Q: Which surface of the target, an excisionase from Lachnospiraceae, does this antibody Fv cover?

Target sequence: MYTHHNKEFDVRISEKPTLTVYEAAAYTGIGIEKLVKISEEPGTDLVIFVGKKRLFKRKKLEEFLETHDSA

Starting Fv: VH: QVQLQESGPGLVKPSETLSLTCSVSGGSVSGVSLTWIRQPPGKGLEWVGYIDHVRNTNYNPSLKSRITISVAPSKNHFSLELTSMTAADTAVYYCARPRNIRTIALAYWGQGTLVTVSS VL: DIVMTQSPVSLPVTPGEPASISCNSSQSDPLNPGLPLLDWYLQKPGQSPKLMIYLGSFRAFGVPDRFSGSGSGTDFTLKISRVEAEDVGVYYCMQIEEDVSTFGPGTRVDIK

Backbone model:
Amino acid sequence: MYTHHNKEFDVRISEKPTLTVYEAAAYTGIGIEKLVKISEEPGTDLVIFVGKKRLFKRKKLEEFLETHDSA
Amino acid sequence: QVQLQESGPGLVKPSETLSLTCSVSGGSVSGVSLTWIRQPPGKGLEWVGYIDHVRNTNYNPSLKSRITISVAPSKNHFSLELTSMTAADTAVYYCARPRNIRTIALAYWGQGTLVTVSS
Amino acid sequence: DIVMTQSPVSLPVTPGEPASISCNSSQSDPLNPGLPLLDWYLQKPGQSPKLMIYLGSFRAFGVPDRFSGSGSGTDFTLKISRVEAEDVGVYYCMQIEEDVSTFGPGTRVDIK
């Protein structure tokens, strides 16, 4: 299997610590509207703002999905 | 129930400094951005500026040299100072903020306070 | 730097009919692809503005589903599927950029 480790300027979504909403939707299979809504819930820690840019924390998304039966 | 209330003088003399305070109840001023907006009588809304949760400020370029926005977390207030007031600064002044740290849109607004600059 | 326009300036409506309001910016903000920082506010007569739509298309808490927002890039639309008397007021869009936020000039919605 050929990896991107040695030849790529690209980083796989699974290796990125933060994701755009498009990447988060692709990674999780959850639609953009739902991702925004769950990220707004009190007590979640799914999003970081870099200035005005909204980014999803990949590991926190994984943890959220592992501990919740539905979103 | 987050509620915001503007307070300050309703009348300011030309060349004086306007000082307004926004009191926040039902939620903390910490962790969210805090915004001032104004509306001259009979006209549209004008964004004045904001202060973010790490104390960076962004101000309307047309007013920038005259604006100071600051936060008093111990009193749960934030403030606007606008120096060198003129008749063009007569407006209703609003404070506003997002619902929480995870949002940007201005979900909560004060009732507004009219500030008139005497001629 | 960014010029915001809204059309129409004034929109007389008949209760029960649809309404559509446009907001255009002179320059798109690519900062959040898929989640434009474009909000809509309604200011009813004698009241403070109220958030209606955020991120171009998300309804704020308590906003009826007859309100919808759409658009991307420089062109955004707010639609009311069936206007009610309580929907009267001035609708403002606002584009949020890294350093500045800019309101549109407003669209006045009134009952005919």

A: It covers a helical patch, including V21, Y22, V36 and E40, and a neighboring strand-and-loop segment from F49 to R54, where several antibody loops meet at K52. Binder residues carry HC or LC for the heavy or light chain, numbered sequentially along each, and unprefixed residues are the target's. All structures and binding changes here are computational predictions, with no laboratory measurement behind them.

Q: What does LC I96T do to the starting design?

A: LC I96, in CDR-L3, rests against K52. Threonine gives a predicted loss, and the variant has no reliable pose. The smaller side chain may support the lysine less well.

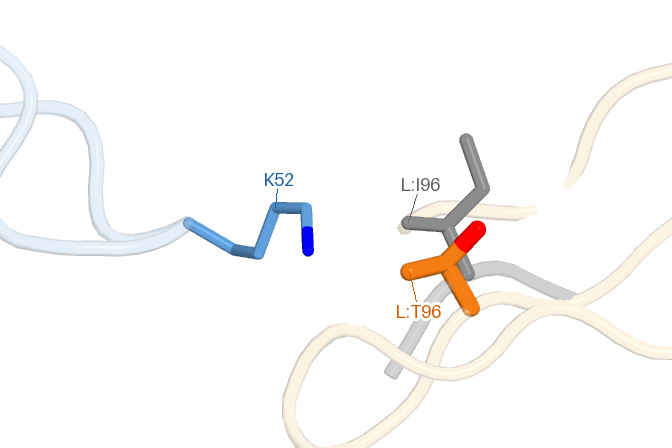
LC I96T overlaid on the earlier pose near K52, with the old side chain gray, the new one orange and the target blue. Each close-up shows one of several predicted models, with close polar atoms joined by dashes; only those that persist from model to model count as bonds in the text.

Q: What about HC S30I, HC I104T and LC I96T together?

A: HC S30 has no stable target contact, HC I104 in CDR-H3 lies against F49 and K52, and LC I96 meets K52. The predicted effect is positive, making this the current lead. HC I30 still lacks steady contact, HC T104 keeps both partners, and LC T96 only grazes K52. Elsewhere, HC Y50 and LC N32 lose hydrogen bonds to K52, while HC R102 gains one to R54 and LC D29 forms a salt bridge with K53. The loops seem to resettle, though this variant alone cannot credit any one substitution.

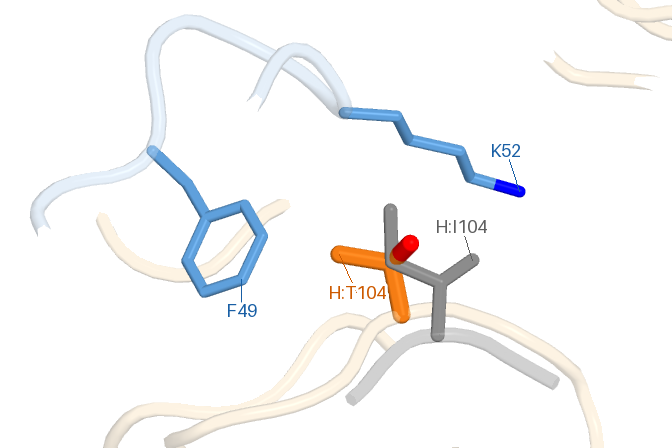
HC I104T beside target F49 and K52.

Q: How does the current lead respond to LC P33K with LC R59D?

A: LC P33, in CDR-L1, touches T20, and LC R59, in CDR-L2, brushes K37. The pair brings a large predicted loss, with no dependable pose. A lysine near K53 could be repelled, or the loop could miss proline's stiffness, but either substitution may be responsible.

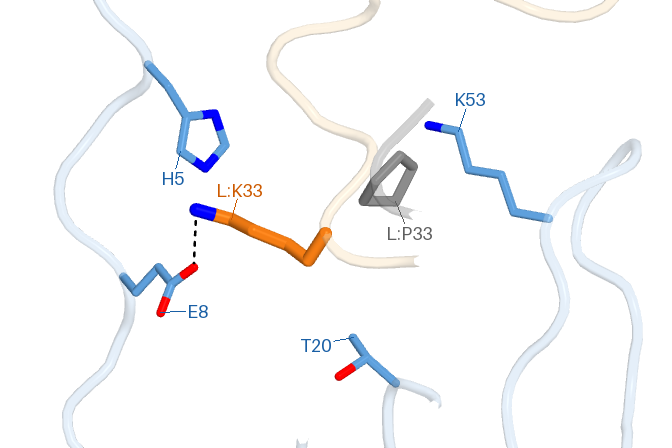
LC P33K with target H5, E8, T20 and K53.

Q: And LC D29S, LC L37T and LC T96I?

A: LC D29 makes the salt bridge with K53, LC L37 lies against K52, and LC T96 grazes K52. The predicted effect is strongly negative, and the complex cannot be modelled with confidence. Removing a charge pair while reshaping the surroundings of K52 may disturb both lysines at once.

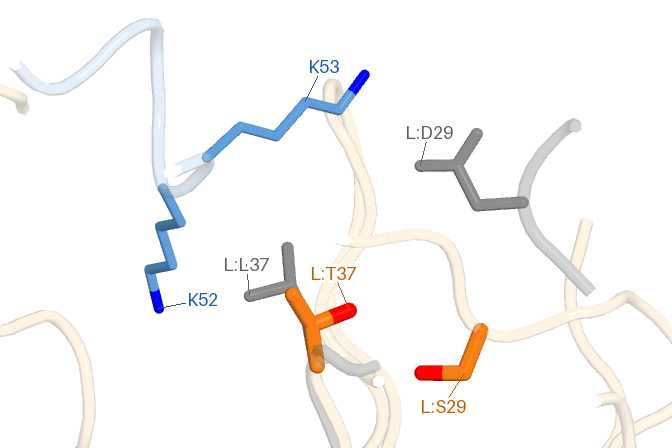
LC D29S and LC L37T overlaid on the earlier pose near target K52 and K53.

Q: What happens with HC T104I alone?

A: HC T104 sits against F49 and K52. Restoring isoleucine causes a large predicted loss, which shows that threonine matters in the current lead. Isoleucine touches the same two residues, so the contacts do not explain the difference. A smaller, more polar side chain may simply fit better here.

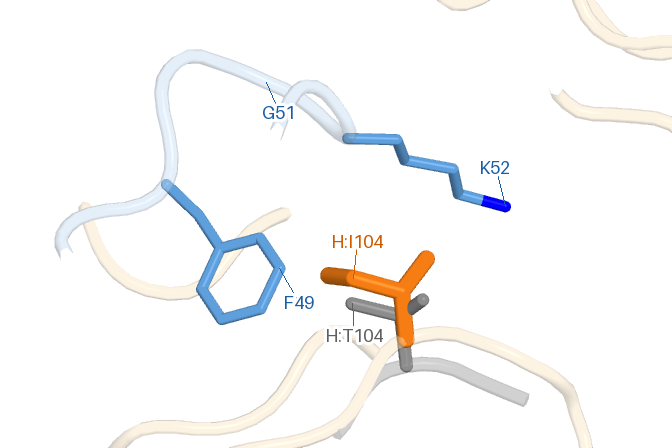
HC T104I beside target F49, G51 and K52.

Q: What does LC S101D do?

A: LC S101, in CDR-L3, is at the edge of contact with K52. The result is a large predicted loss. Aspartate does form a salt bridge with K52, but LC D29 and LC L31 lose their bonds to K53, and HC R102 loses its hydrogen bond to the E40 backbone. One new charge pair apparently costs more than it returns.

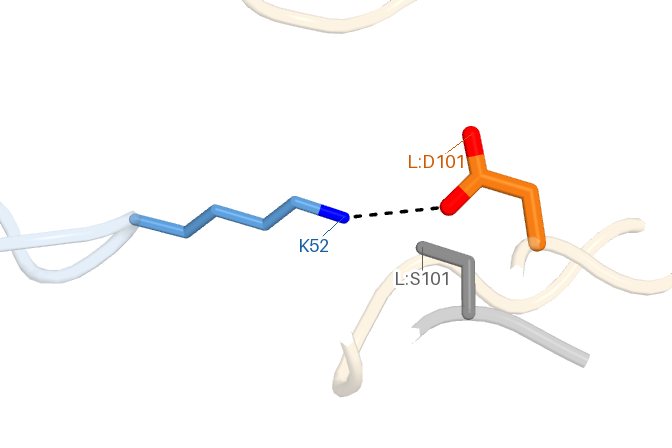
LC S101D next to target K52.

Q: How does HC T103F fare?

A: HC T103, in CDR-H3, lightly touches E40 and F49. The predicted effect is sharply negative, and no convincing pose emerges. Although F49 offers an aromatic partner, there may be too little room for another ring.

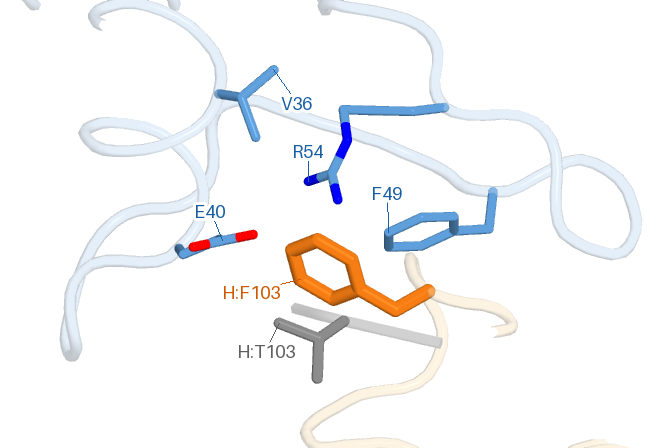
HC T103F overlaid on the earlier pose among target V36, E40, F49 and R54.

Q: What about LC L31Q with LC F58H?

A: LC L31 hydrogen-bonds to K53 through its own backbone, and LC F58, in CDR-L2, covers helical E33 and V36. A large predicted loss follows, leaving the pose uncertain. Histidine is more polar than phenylalanine and may cover the valine poorly, although the two substitutions are not separated here.

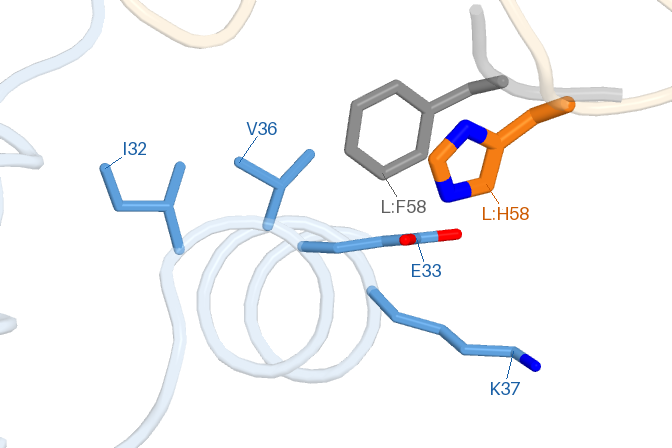
LC F58H beside target I32, E33, V36 and K37.

Q: And LC P33L with LC F58H?

A: LC P33 contacts T20, while LC F58 lies over E33 and V36. Again the predicted effect is strongly negative, without a trustworthy pose. Suspicion falls on the histidine shared by both variants, but replacing the proline could also contribute.

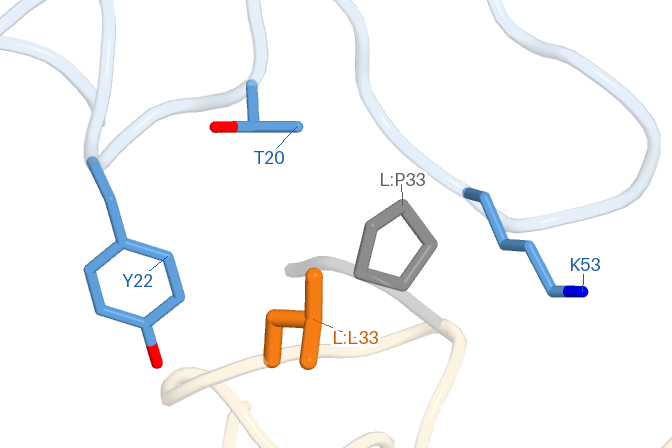
LC P33L overlaid on the earlier pose near target T20, Y22 and K53.

Q: What does LC F58M do by itself?

A: It replaces that same ring over E33 and V36, and gives a predicted loss. Methionine keeps both contacts and also reaches K37, so touching more residues is not enough. A flat, rigid, nonpolar ring probably suits this helix better than a flexible chain.

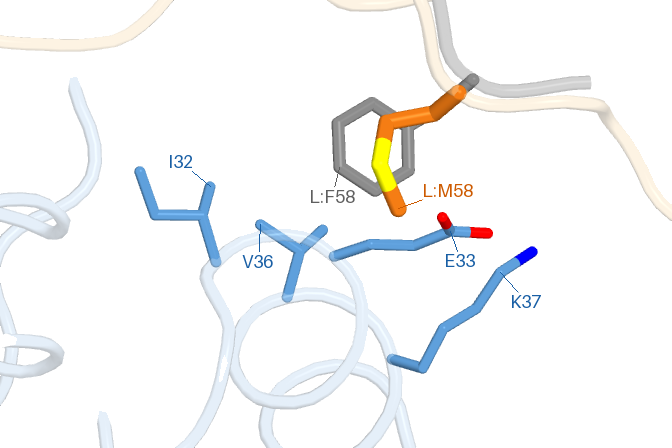
LC F58M against target I32, E33, V36 and K37.

Q: How about LC L31Q with LC R59Q?

A: LC L31 makes its backbone bond to K53, and LC R59 skims K37. The predicted effect is neutral, so the current lead stays. LC Q31 preserves the bond, which needs no particular side chain, and LC Q59 has no lasting contact. This tolerance further implicates LC F58H in the earlier pairing with LC L31Q.

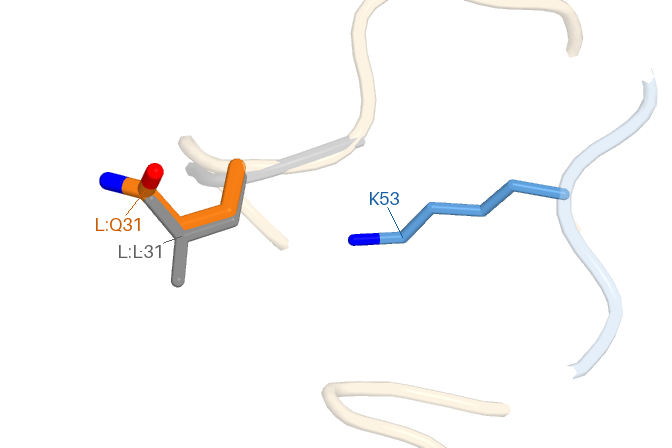
LC L31Q next to target K53.

Q: What comes of HC R102Y with LC P33D?

A: HC R102, in CDR-H3, lies along E40, E41 and P42, hydrogen-bonds to the backbones of the first two, and bonds to R54 through its own backbone. LC P33 touches T20. There is essentially no predicted change, and neither substitution is kept.

HC Y102 retains the packing and the R54 bond but drops the other two, while HC N100 picks up the E40 backbone. LC D33 still touches T20 and forms a salt bridge with K53, as LC D29, LC L31 and LC N32 release that lysine. These exchanges seem to cancel out.

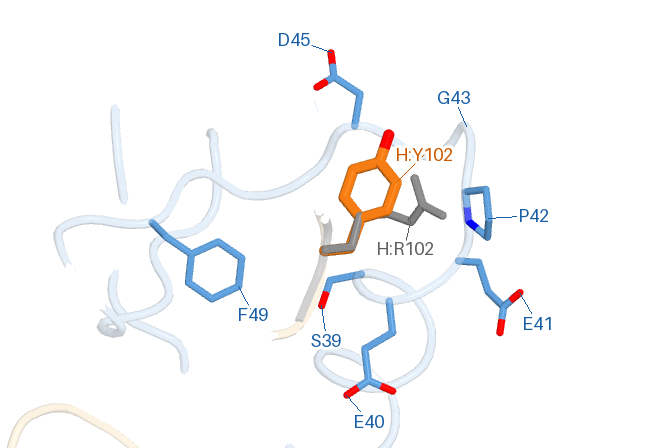
HC R102Y along target S39 to G43, with D45 and F49.

Q: And HC R102D, LC L35R and LC T96M?

A: HC R102 holds the E40 to P42 stretch, LC L35 in CDR-L1 nestles against V21 and I32, and LC T96 grazes K52. Together they produce a large predicted loss and no reliable pose. Aspartate near two glutamates and arginine on a hydrophobic patch are both plausible causes.

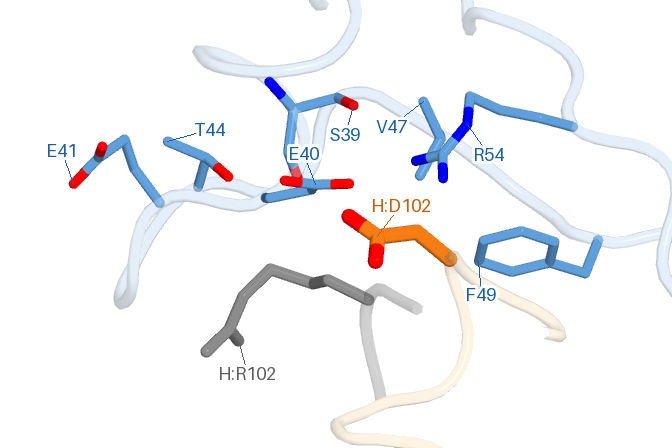
HC R102D overlaid on the earlier pose near target residues including E40, E41 and R54.

Q: What does HC L106P do?

A: HC L106, in CDR-H3, makes no consistent contact with the target. Proline yields a predicted gain and joins the current lead. It only brushes K52, and LC D99 loses a hydrogen bond to the K52 backbone, so the contacts offer little explanation. Proline may restrain the loop in a useful shape.

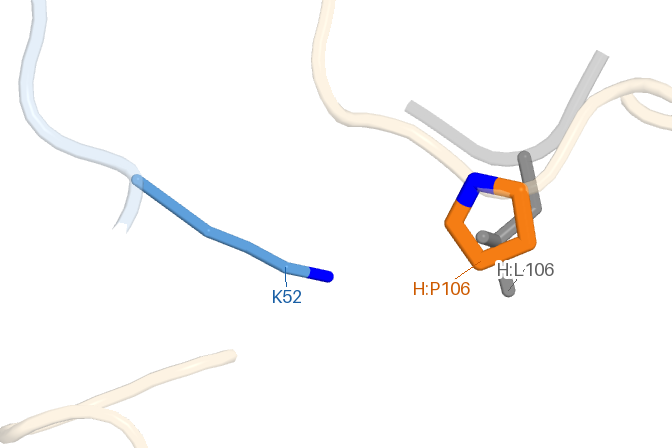
HC L106P near target K52.

Q: What about HC H53Y with HC R102I?

A: HC H53, in CDR-H2, rests on F49 and hydrogen-bonds to its backbone, while HC R102 engages E40 to P42 and R54. The predicted effect is strongly negative, with the pose unresolved. Tyrosine may crowd F49, or branched isoleucine may lack the reach that arginine and tyrosine have at HC 102.

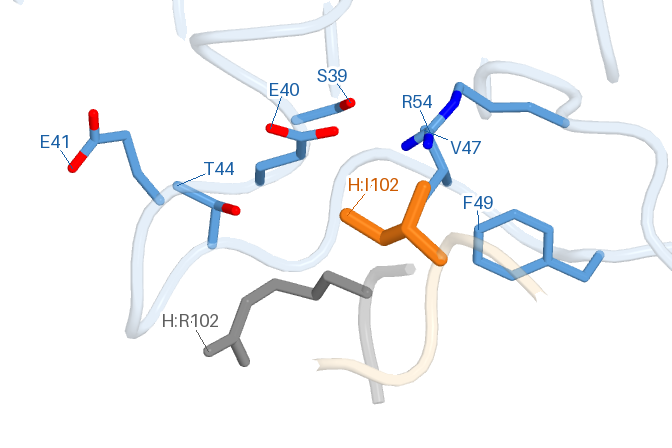
HC R102I overlaid on the earlier pose near target residues including E40, E41, F49 and R54.

Q: How do HC H53N and HC N100S fare together?

A: HC H53 has those F49 contacts, and HC N100, in CDR-H3, has no steady partner on the target. This variant is a predicted gain and becomes the current lead. HC N53 scarcely reaches F49, and HC S100 makes no stable contact. Elsewhere, HC T103 hydrogen-bonds to E40, and LC P33 and LC G34 engage Y22, while CDR-L1 gives up contacts with K53. The smaller side chains may let the Fv settle differently, though neither can be credited alone.

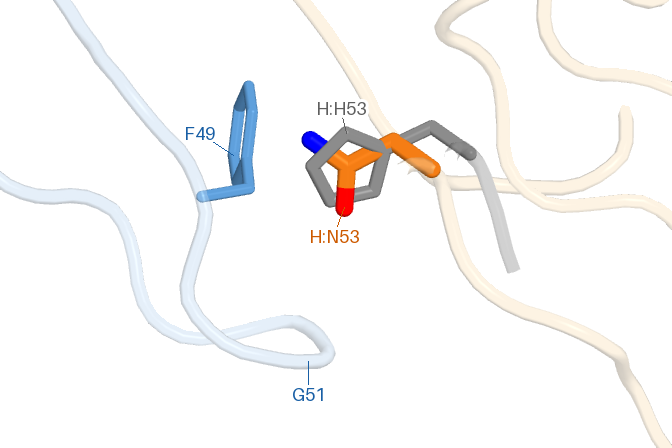
HC H53N beside target F49 and G51.

Q: What happens with HC Y50H, HC P106D and LC L35F?

A: HC Y50, in CDR-H2, lies against K52, HC P106 brushes it, and LC L35 now covers V21 and V36. The outcome is a large predicted loss, with no dependable pose. Weaker packing around K52, a looser CDR-H3 or crowding at the valines could each contribute.

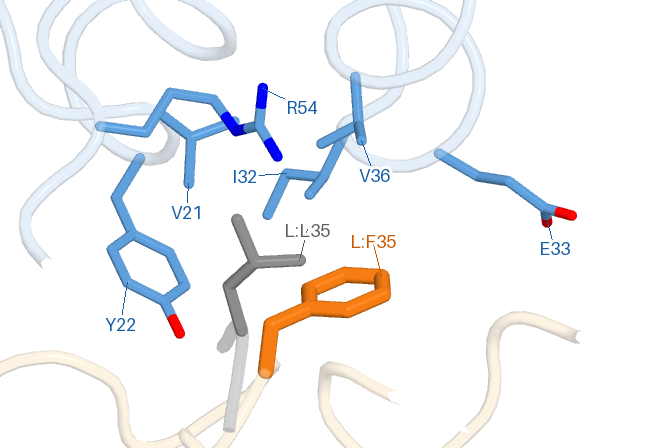
LC L35F overlaid on the earlier pose near target residues including V21, Y22, I32 and V36.

Q: Which design comes out best overall?

A: The current lead, with HC S30I, HC H53N, HC N100S, HC I104T, HC L106P and LC I96T, shows a large predicted gain over the start and a confidently modelled interface.

Its sequence: VH: QVQLQESGPGLVKPSETLSLTCSVSGGSVIGVSLTWIRQPPGKGLEWVGYIDNVRNTNYNPSLKSRITISVAPSKNHFSLELTSMTAADTAVYYCARPRSIRTTAPAYWGQGTLVTVSS VL: DIVMTQSPVSLPVTPGEPASISCNSSQSDPLNPGLPLLDWYLQKPGQSPKLMIYLGSFRAFGVPDRFSGSGSGTDFTLKISRVEAEDVGVYYCMQTEEDVSTFGPGTRVDIK

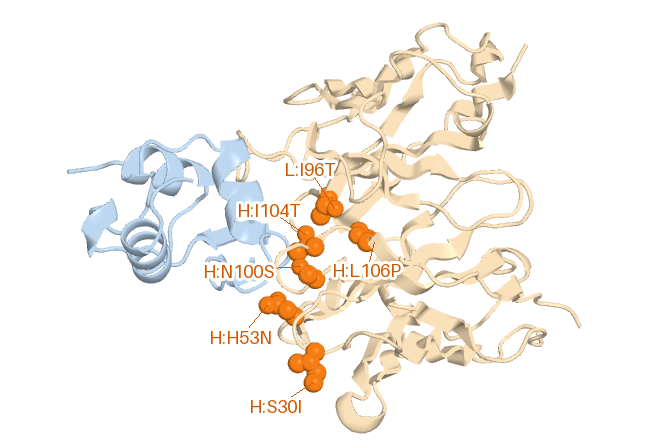
The whole final complex, with the target pale blue, the binder pale orange and side chains that differ from the start as orange spheres.

Q: So what does this target want from a binder?

A: The predictions favor uncharged packing around K52, supplied by HC Y50, HC T104 and LC L37, with LC D99 again bonding to its backbone. Threonine over isoleucine at HC 104 and proline over leucine at HC 106 are each supported by a single substitution.

On the helices, they favor nonpolar cover, with phenylalanine at LC 58 and, less certainly, leucine at LC 35. LC P33 and the LC G34 backbone hold Y22, while E40 takes hydrogen bonds from HC T103 and LC Y54. HC 102 appears to need reach: arginine lies along S39, E40 and P42 and bonds to the E41 and T44 backbones, and tyrosine is tolerated in one pairing.

They disfavor a bulky ring at HC 103, methionine or probably histidine at LC 58, and aspartate at LC 101 despite its salt bridge. Aspartate or isoleucine at HC 102 and arginine or phenylalanine at LC 35 are suspect, though seen only in combinations. Overall, the predicted gains go with compact side chains in the heavy-chain loops, which may help the whole interface fit.